A nanobody against an archaeal YhbY family RNA-binding protein

The target is an archaeal RNA-binding protein of the YhbY family, possibly a single domain of it. The nanobody covers a surface where a helix ends, turns through a short loop and continues as a strand, flanked by neighboring helices and a basic C-terminal tail.

Target sequence: MDKIKLKQHAKNLQPVLRIGKNGINENVVIEVEKLLKKRYIIKIKVLNNCPIEDIKQIIEFVLTKTGSELVSKVGNTFTIYRRKAKAK

Starting nanobody: QVQLVESGGGLVQAEGSLRLSCLVSGDDAMDFSLGWYRQAPGKQREFVARIGFLGTTQYADSVRGRFTISKDNSKKTLYLQMGSLQPEDTAVYYCRLRSYNDYWGQGTQVTVSS

This is the structural model for those sequences.
Amino acid sequence: MDKIKLKQHAKNLQPVLRIGKNGINENVVIEVEKLLKKRYIIKIKVLNNCPIEDIKQIIEFVLTKTGSELVSKVGNTFTIYRRKAKAK
Amino acid sequence: QVQLVESGGGLVQAEGSLRLSCLVSGDDAMDFSLGWYRQAPGKQREFVARIGFLGTTQYADSVRGRFTISKDNSKKTLYLQMGSLQPEDTAVYYCRLRSYNDYWGQGTQVTVSS
Repeated sequence: MDKIKLKQHAKNLQPVLRIGKNGINENVVIEVEKLLKKRYIIKIKVLNNCPIEDIKQIIEFVLTKTGSELVSKVGNTFTIYRRKAKAK
Repeated sequence: QVQLVESGGGLVQAEGSLRLSCLVSGDDAMDFSLGWYRQAPGKQREFVARIGFLGTTQYADSVRGRFTISKDNSKKTLYLQMGSLQPEDTAVYYCRLRSYNDYWGQGTQVTVSS
């Protein structure tokens, strides 16, 4: 799958996870991991009540903790990709 | 088996350059997030740079513009080209593979003298 197709796919995704007043924490990582195990690409929305002002900090936390890759960032949303593991 | 082997560390003068290499073994390892982290004495391990399957890169602010991460899929090797090195860059540098498991190399020492 090439980057152009992934970016086009990201435009049509709806956020499946929202980060709000509790900011980033262990529960966010757990939820992102669950979603990435089901899907290889997900969109995340950062709500206005999130105490973390810089979305870059949120993105870096998620990428570091989950080993995902940033596909796009639009406003207060960002889309991440991670290859699904093959069942053994 | 996943194995990560760093090389290329050493002693270098300030403003010098150094290229780190990390040989990555394992099926499909180059399809996941690969990165460099570092740990200076008395400090926590910190992020330096990462590169993903699509070639997208991120850098810590402290190294942006001075360091370049790259990879060669055919050689299964991750690189970190470090330029304009300063004494503050002195640390053990670790290669990381983050798939569904988290793999780390043993590290390579980089020492920048003033």

The structures and outcomes here are all computed, and none comes from an assay. Numbering is sequential along each chain and follows no antibody scheme. Each trial makes substitutions in the incumbent, the best nanobody so far, and is judged against it.

Trial 1. Glutamine in place of Thr56, in CDR2, makes predicted binding deteriorate sharply. The threonine lies against target Glu69 and hydrogen-bonds to it, with a backbone bond as well. The variant has no reliable pose, so its contacts are unknown. A longer side chain may disturb this close arrangement in the starting design.

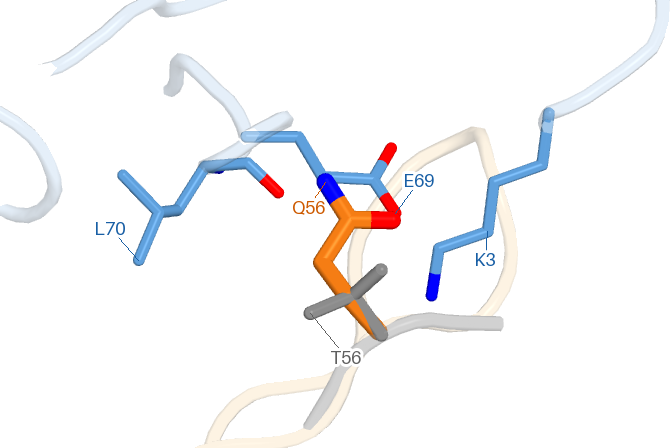
Glutamine in place of Thr56, overlaid on the earlier pose near target Lys3 and Glu69, with the old side chain gray, the new one orange and target residues blue. Only one of the repeated predictions is pictured each time, with dashes for its possible hydrogen bonds; the discussion ignores those that don't recur across predictions.

Trial 2. Tyrosine in place of Leu54, also in CDR2, appears in the prediction to compromise binding severely. Leucine nestles against target Lys3, Leu6 and Glu69 and makes a backbone hydrogen bond to Glu69. No dependable complex emerges with tyrosine, whose rigid ring and polar tip may suit this site less well than leucine's shape does.

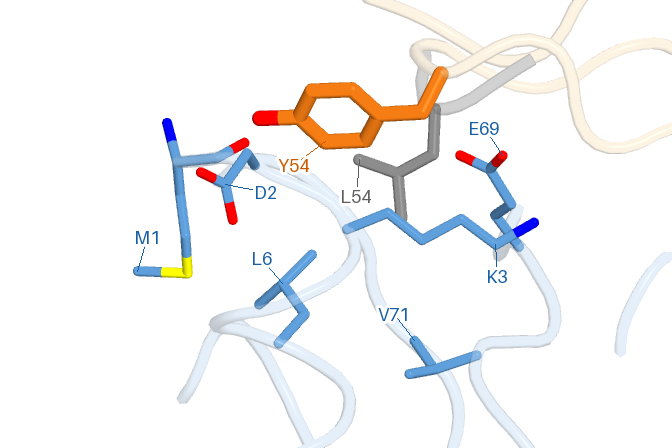
Tyrosine in place of Leu54, overlaid on the earlier pose near target Lys3, Leu6 and Glu69.

Trial 3. Arginine in place of Thr56 is predicted to weaken binding greatly. Pairing with target Glu69 might seem attractive, but the variant finds no convincing pose to replace threonine's hydrogen bonds and packing. Arginine's length, or its charge near target Lys3, could be responsible.

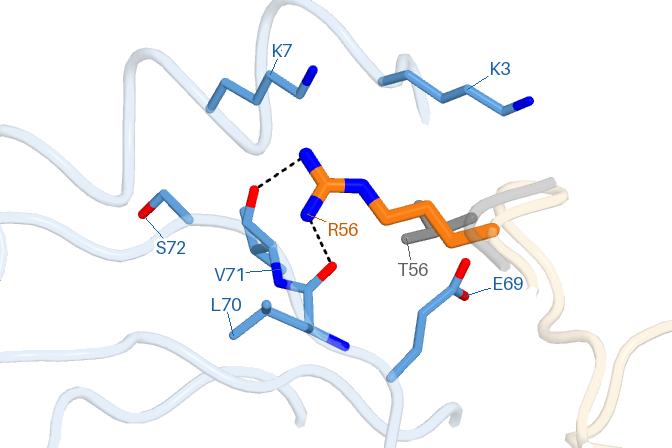
Arginine in place of Thr56, with target Lys3, Lys7 and Glu69.

Trial 4. For glutamine in place of Arg96, in CDR3, predicted binding is lower. Arginine donates a hydrogen bond to the backbone of target Thr64, near the end of a helix, where exposed carbonyls generally welcome positive charge. The shorter, neutral glutamine may not serve as well, though its pose is too uncertain to tell.

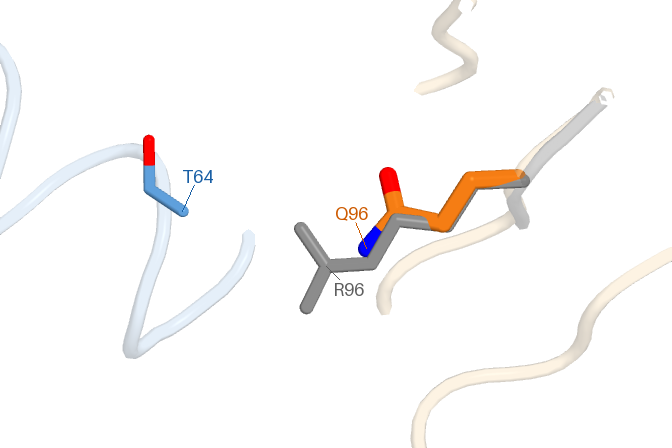
Glutamine in place of Arg96, overlaid on the earlier pose beside target Thr64.

Trial 5. With glycine in place of Ser33, in CDR1, the variant is expected to bind far more weakly than the incumbent. Serine rests against target Gly67 in the short loop, while the glycine variant cannot be docked with confidence. Removing the side chain probably sacrifices that close fit and may loosen the binder's backbone.

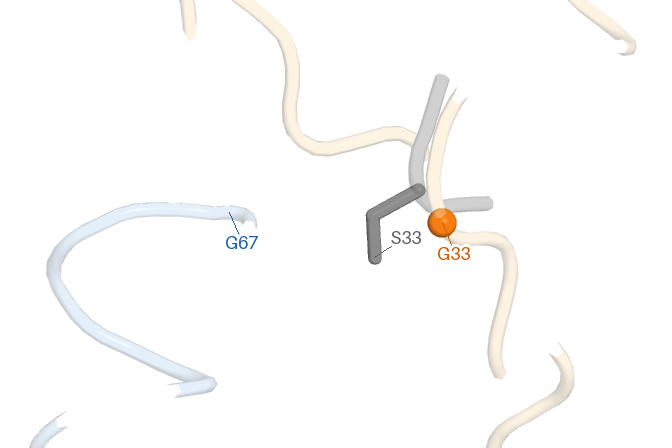
Glycine in place of Ser33, beside target Gly67.

Trial 6. Lysine in place of Gly52, together with lysine in place of Arg98, strongly disfavors complex formation in the prediction. Gly52 in CDR2 only grazes target Glu69. Arg98 in CDR3 forms a salt bridge with target Glu33, hydrogen-bonds to the Lys65 backbone and lies along Thr66 and Gly67, though close to the like-charged Arg82. With two changes and no trustworthy pose, neither lysine can be singled out.

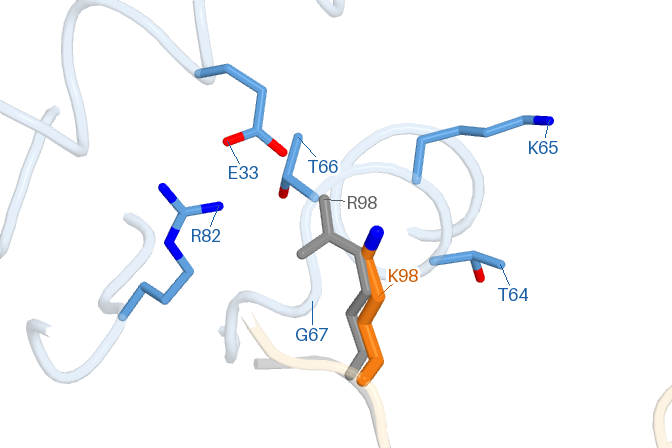
Lysine in place of Arg98, with target Glu33, Lys65, Thr66, Gly67 and Arg82.

Trial 7. Arginine in place of Tyr100, in CDR3, makes predicted binding deteriorate. The tyrosine leans on target Arg82 and Ala85, and the variant's placement is unresolved. A plausible reading is that the basic tail accepts an aromatic neighbor more readily than another positive charge.

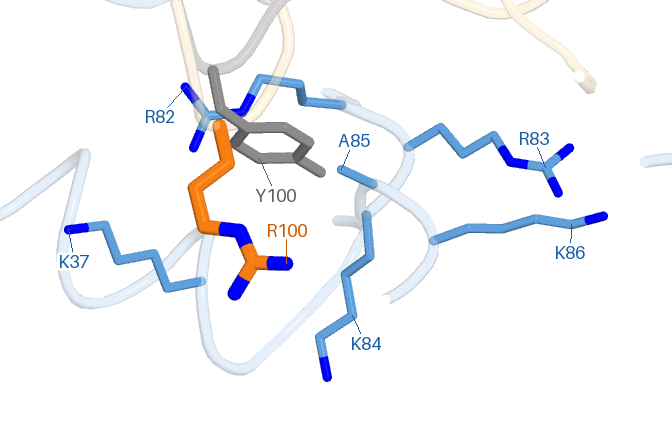
Arginine in place of Tyr100, with target Arg82, Arg83, Lys84 and Ala85.

Trial 8. Glutamate in place of Gln58, combined with proline in place of Arg98, appears to compromise modelled binding. Gln58 in CDR2 touches target Leu63, and Arg98 has the contacts described in trial 6. The pair puts a charge beside a hydrophobic residue and removes a backbone hydrogen-bond donor from CDR3. Either could matter, and there is no reliable structure to consult.

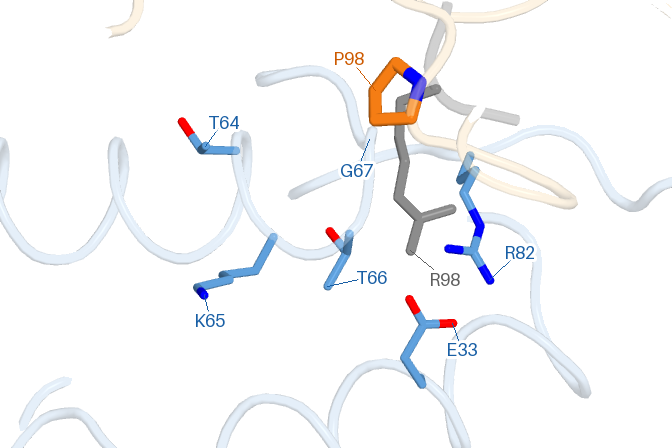
Proline in place of Arg98, with target Glu33, Lys65, Thr66, Gly67 and Arg82.

Trial 9. Asparagine in place of Phe53, in CDR2, is predicted to strengthen binding. Like phenylalanine, it makes a backbone hydrogen bond to target Glu69 and contacts Tyr81, but it also hydrogen-bonds to that tyrosine. A small polar group may suit this partly polar spot better than a ring. Nearby, binder Leu54 trades target Lys3 for Met1, while binder Thr56 picks up Lys3 and loses its packing and backbone bond with Glu69. This variant becomes the incumbent.

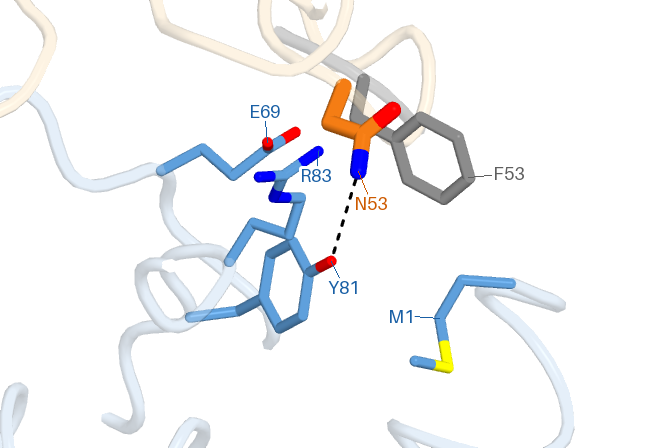
Asparagine in place of Phe53, with target Glu69, Tyr81 and Arg83.

Trial 10. For glycine in place of Ser33 plus isoleucine in place of Asn53, predicted binding is much lower. Serine's contact with target Gly67 and asparagine's bond to Tyr81 are both at stake, and no credible pose results. The glycine alone was very damaging in trial 5, so this says little about isoleucine.

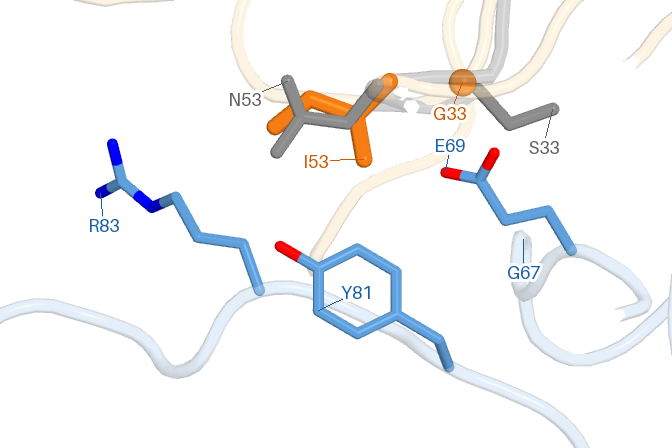
Glycine in place of Ser33 and isoleucine in place of Asn53, overlaid on the earlier pose near target Gly67, Glu69 and Tyr81.

Trial 11. With serine in place of Phe32 and phenylalanine in place of Arg98, the variant is expected to bind more tightly, and it becomes the incumbent. The nanobody shifts on the target. In CDR1, Phe32 lay against target Arg83, whereas serine merely brushes Thr66, Gly67 and Arg82. Phe98 gives up arginine's salt bridge with target Glu33 and its uneasy proximity to Arg82, instead resting on Thr64 and bonding backbone to backbone with Gly67. Binder Ser33 also gains hydrogen bonds to the Gly67 backbone, while binder Asp28 loses salt bridges to target Arg83 and Lys86. Closer pairing with the loop may outweigh the lost charge pairs, but the credit cannot be divided between the substitutions.

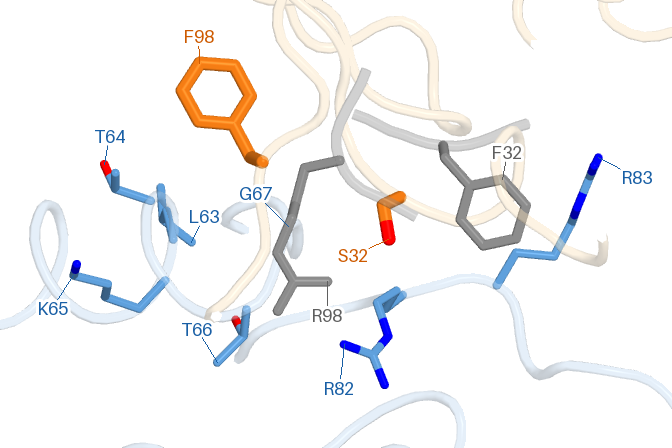
Serine in place of Phe32 and phenylalanine in place of Arg98, with target Thr64, Gly67, Arg82 and Arg83.

Trial 12. Leucine in place of Arg50, in CDR2, likely leaves predicted complex formation about the same. By now arginine forms a salt bridge with target Glu60 and a hydrogen bond to Thr64, while leucine contacts Gly67 in a shifted pose. Binder Tyr37 and Phe47 take up contacts with target Thr64, but binder Ser33 loses bonds to the Gly67 and Ser68 backbone. Gains and losses seem to cancel, and the incumbent keeps Arg50.

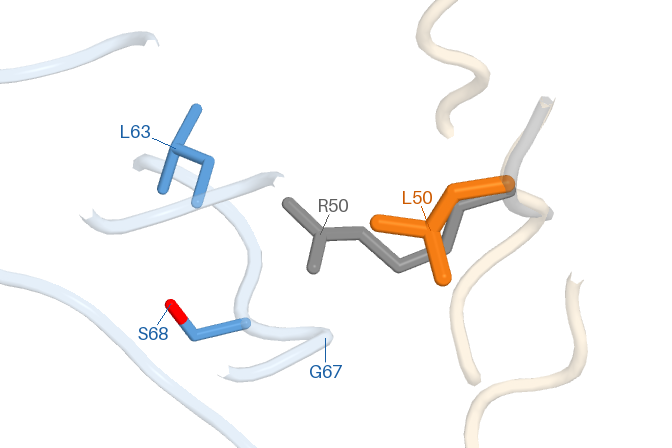
Leucine in place of Arg50, with the old binder overlaid on the new pose near target Leu63, Gly67 and Ser68.

Trial 13. Tyrosine in place of Ser32 improves predicted binding. Where serine scarcely reached the target, the ring lies against Gly67 and Arg82 and the hydroxyl bonds to Glu33. Tyrosine probably succeeds by both filling the space and offering a polar partner at its far end. Binder Asp31 meanwhile moves from target Arg83 to Lys84 and the Ala85 backbone. Tyr32 is carried forward.

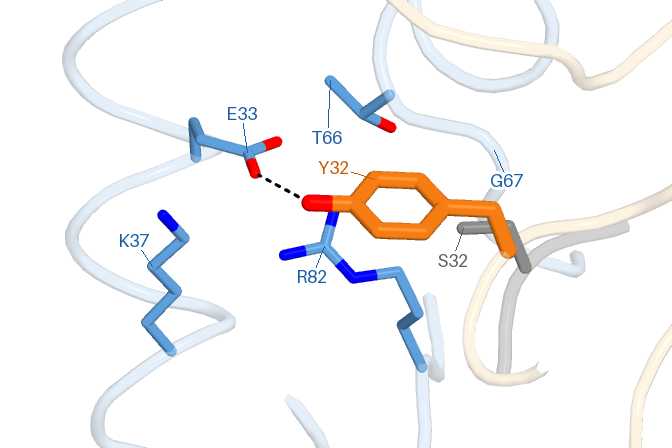
Tyrosine in place of Ser32, with target Glu33, Lys37, Gly67 and Arg82.

Trial 14. Tyrosine in place of Ser33 appears to compromise modelled binding severely. Serine now sits tight against target Gly67, hydrogen-bonding to the backbone there and at Ser68, and the variant yields no believable pose. There is probably no room for a ring. Taken with the glycine result, this suggests a need for a small side chain, ideally one with a hydroxyl.

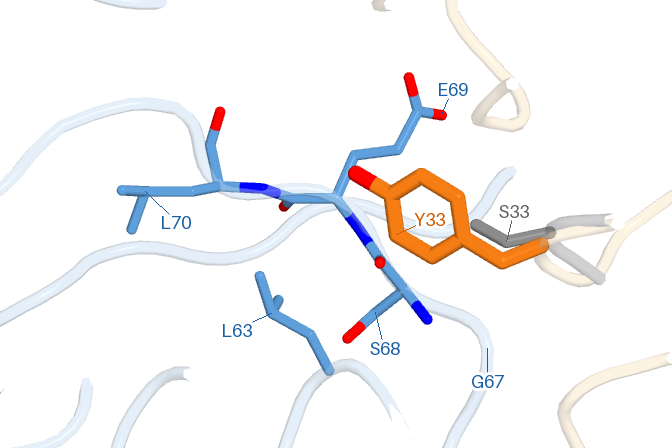
Tyrosine in place of Ser33, overlaid on the earlier pose near target Leu63, Gly67 and Ser68.

Trial 15. Glutamine in place of Thr56, the substitution from trial 1, is this time predicted to strengthen binding. Both residues hydrogen-bond to target Lys3 and Glu69, but glutamine also lies along Lys3. Binder Asp31 regains a salt bridge with target Arg83, and binder Arg50 exchanges its bonds to Glu60 and Thr64 for one to the Leu63 backbone. The reversal presumably reflects the changed setting: threonine lost its close fit against Glu69 in trial 9, and the pose has since moved. Gln56 joins the incumbent.

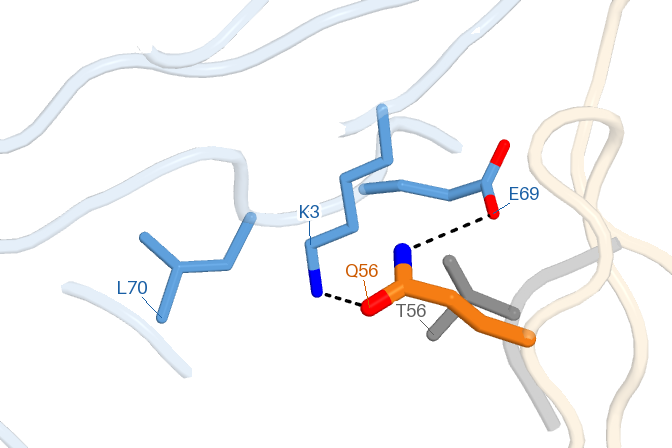
Glutamine in place of Thr56, with target Lys3, Glu69 and Leu70.

Trial 16. For isoleucine in place of Leu54, predicted binding is lower. Isoleucine keeps the backbone bond to target Glu69 and the contacts with Leu6, Glu69 and Tyr81, but no longer reaches Met1. Among other rearrangements, binder Gln56 loses its bond to target Lys3 and binder Asp31 its salt bridge with Arg83, although binder Asp28 and Arg50 gain salt bridges. Branching nearer the backbone seems to fit less well, and Leu54 stays.

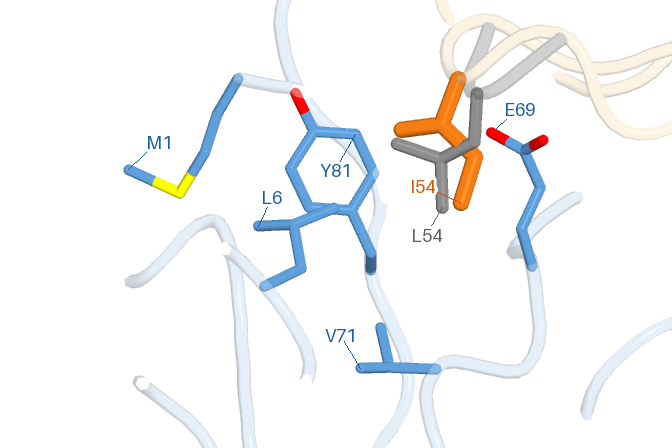
Isoleucine in place of Leu54, with target Met1, Leu6, Glu69 and Tyr81.

The best design overall comes from trial 15 and carries Tyr32, Asn53, Gln56 and Phe98. Its interface is confidently modelled, and its predicted binding is far better than that of the starting nanobody.

Final nanobody: QVQLVESGGGLVQAEGSLRLSCLVSGDDAMDYSLGWYRQAPGKQREFVARIGNLGQTQYADSVRGRFTISKDNSKKTLYLQMGSLQPEDTAVYYCRLFSYNDYWGQGTQVTVSS

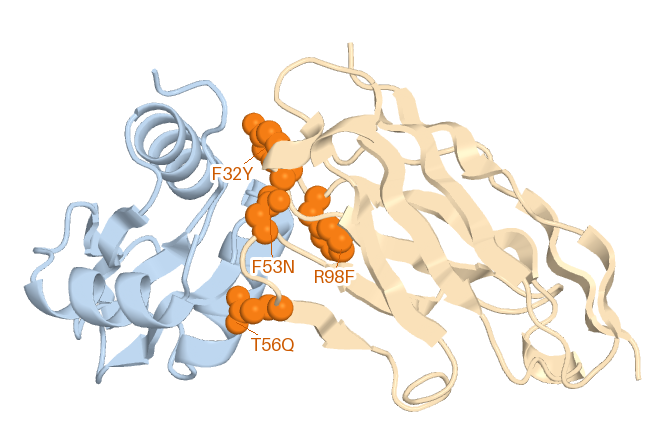
The final complex, with the target pale blue, the binder pale orange and the side chains that differ from the start shown as orange spheres.

The predictions favor a binder that grips the target's backbone around Gly67 and holds the strand at Glu69. At the loop, they favor the small, polar Ser33 and, in company with the change at binder position 32, Phe98 resting on target Thr64. Position 32 does better with tyrosine than serine, its ring covering the loop and target Arg82 and its hydroxyl reaching Glu33 and Lys37.

At the strand, binder Asn53 and Leu54 both make backbone bonds to target Glu69. Position 53 prefers the small amide to phenylalanine, although its bond to target Tyr81 is absent from the final model, where it touches Arg83. Position 54 favors leucine's particular shape against target Met1, Leu6 and Tyr81. Binder Gln56 links target Lys3 and Glu69, but helps only in the later setting.

At the edges, binder Asp31 pairs with target Arg83, and binder Tyr100 ends up against target Glu26, Val29 and Lys65. Binder Arg50 can give way to leucine with little predicted change. The predictions argue against glycine or a bulky ring at binder position 33 and tyrosine or isoleucine at 54, and, at least in the starting pose, against arginine at 56 or 100 and glutamine in place of Arg96.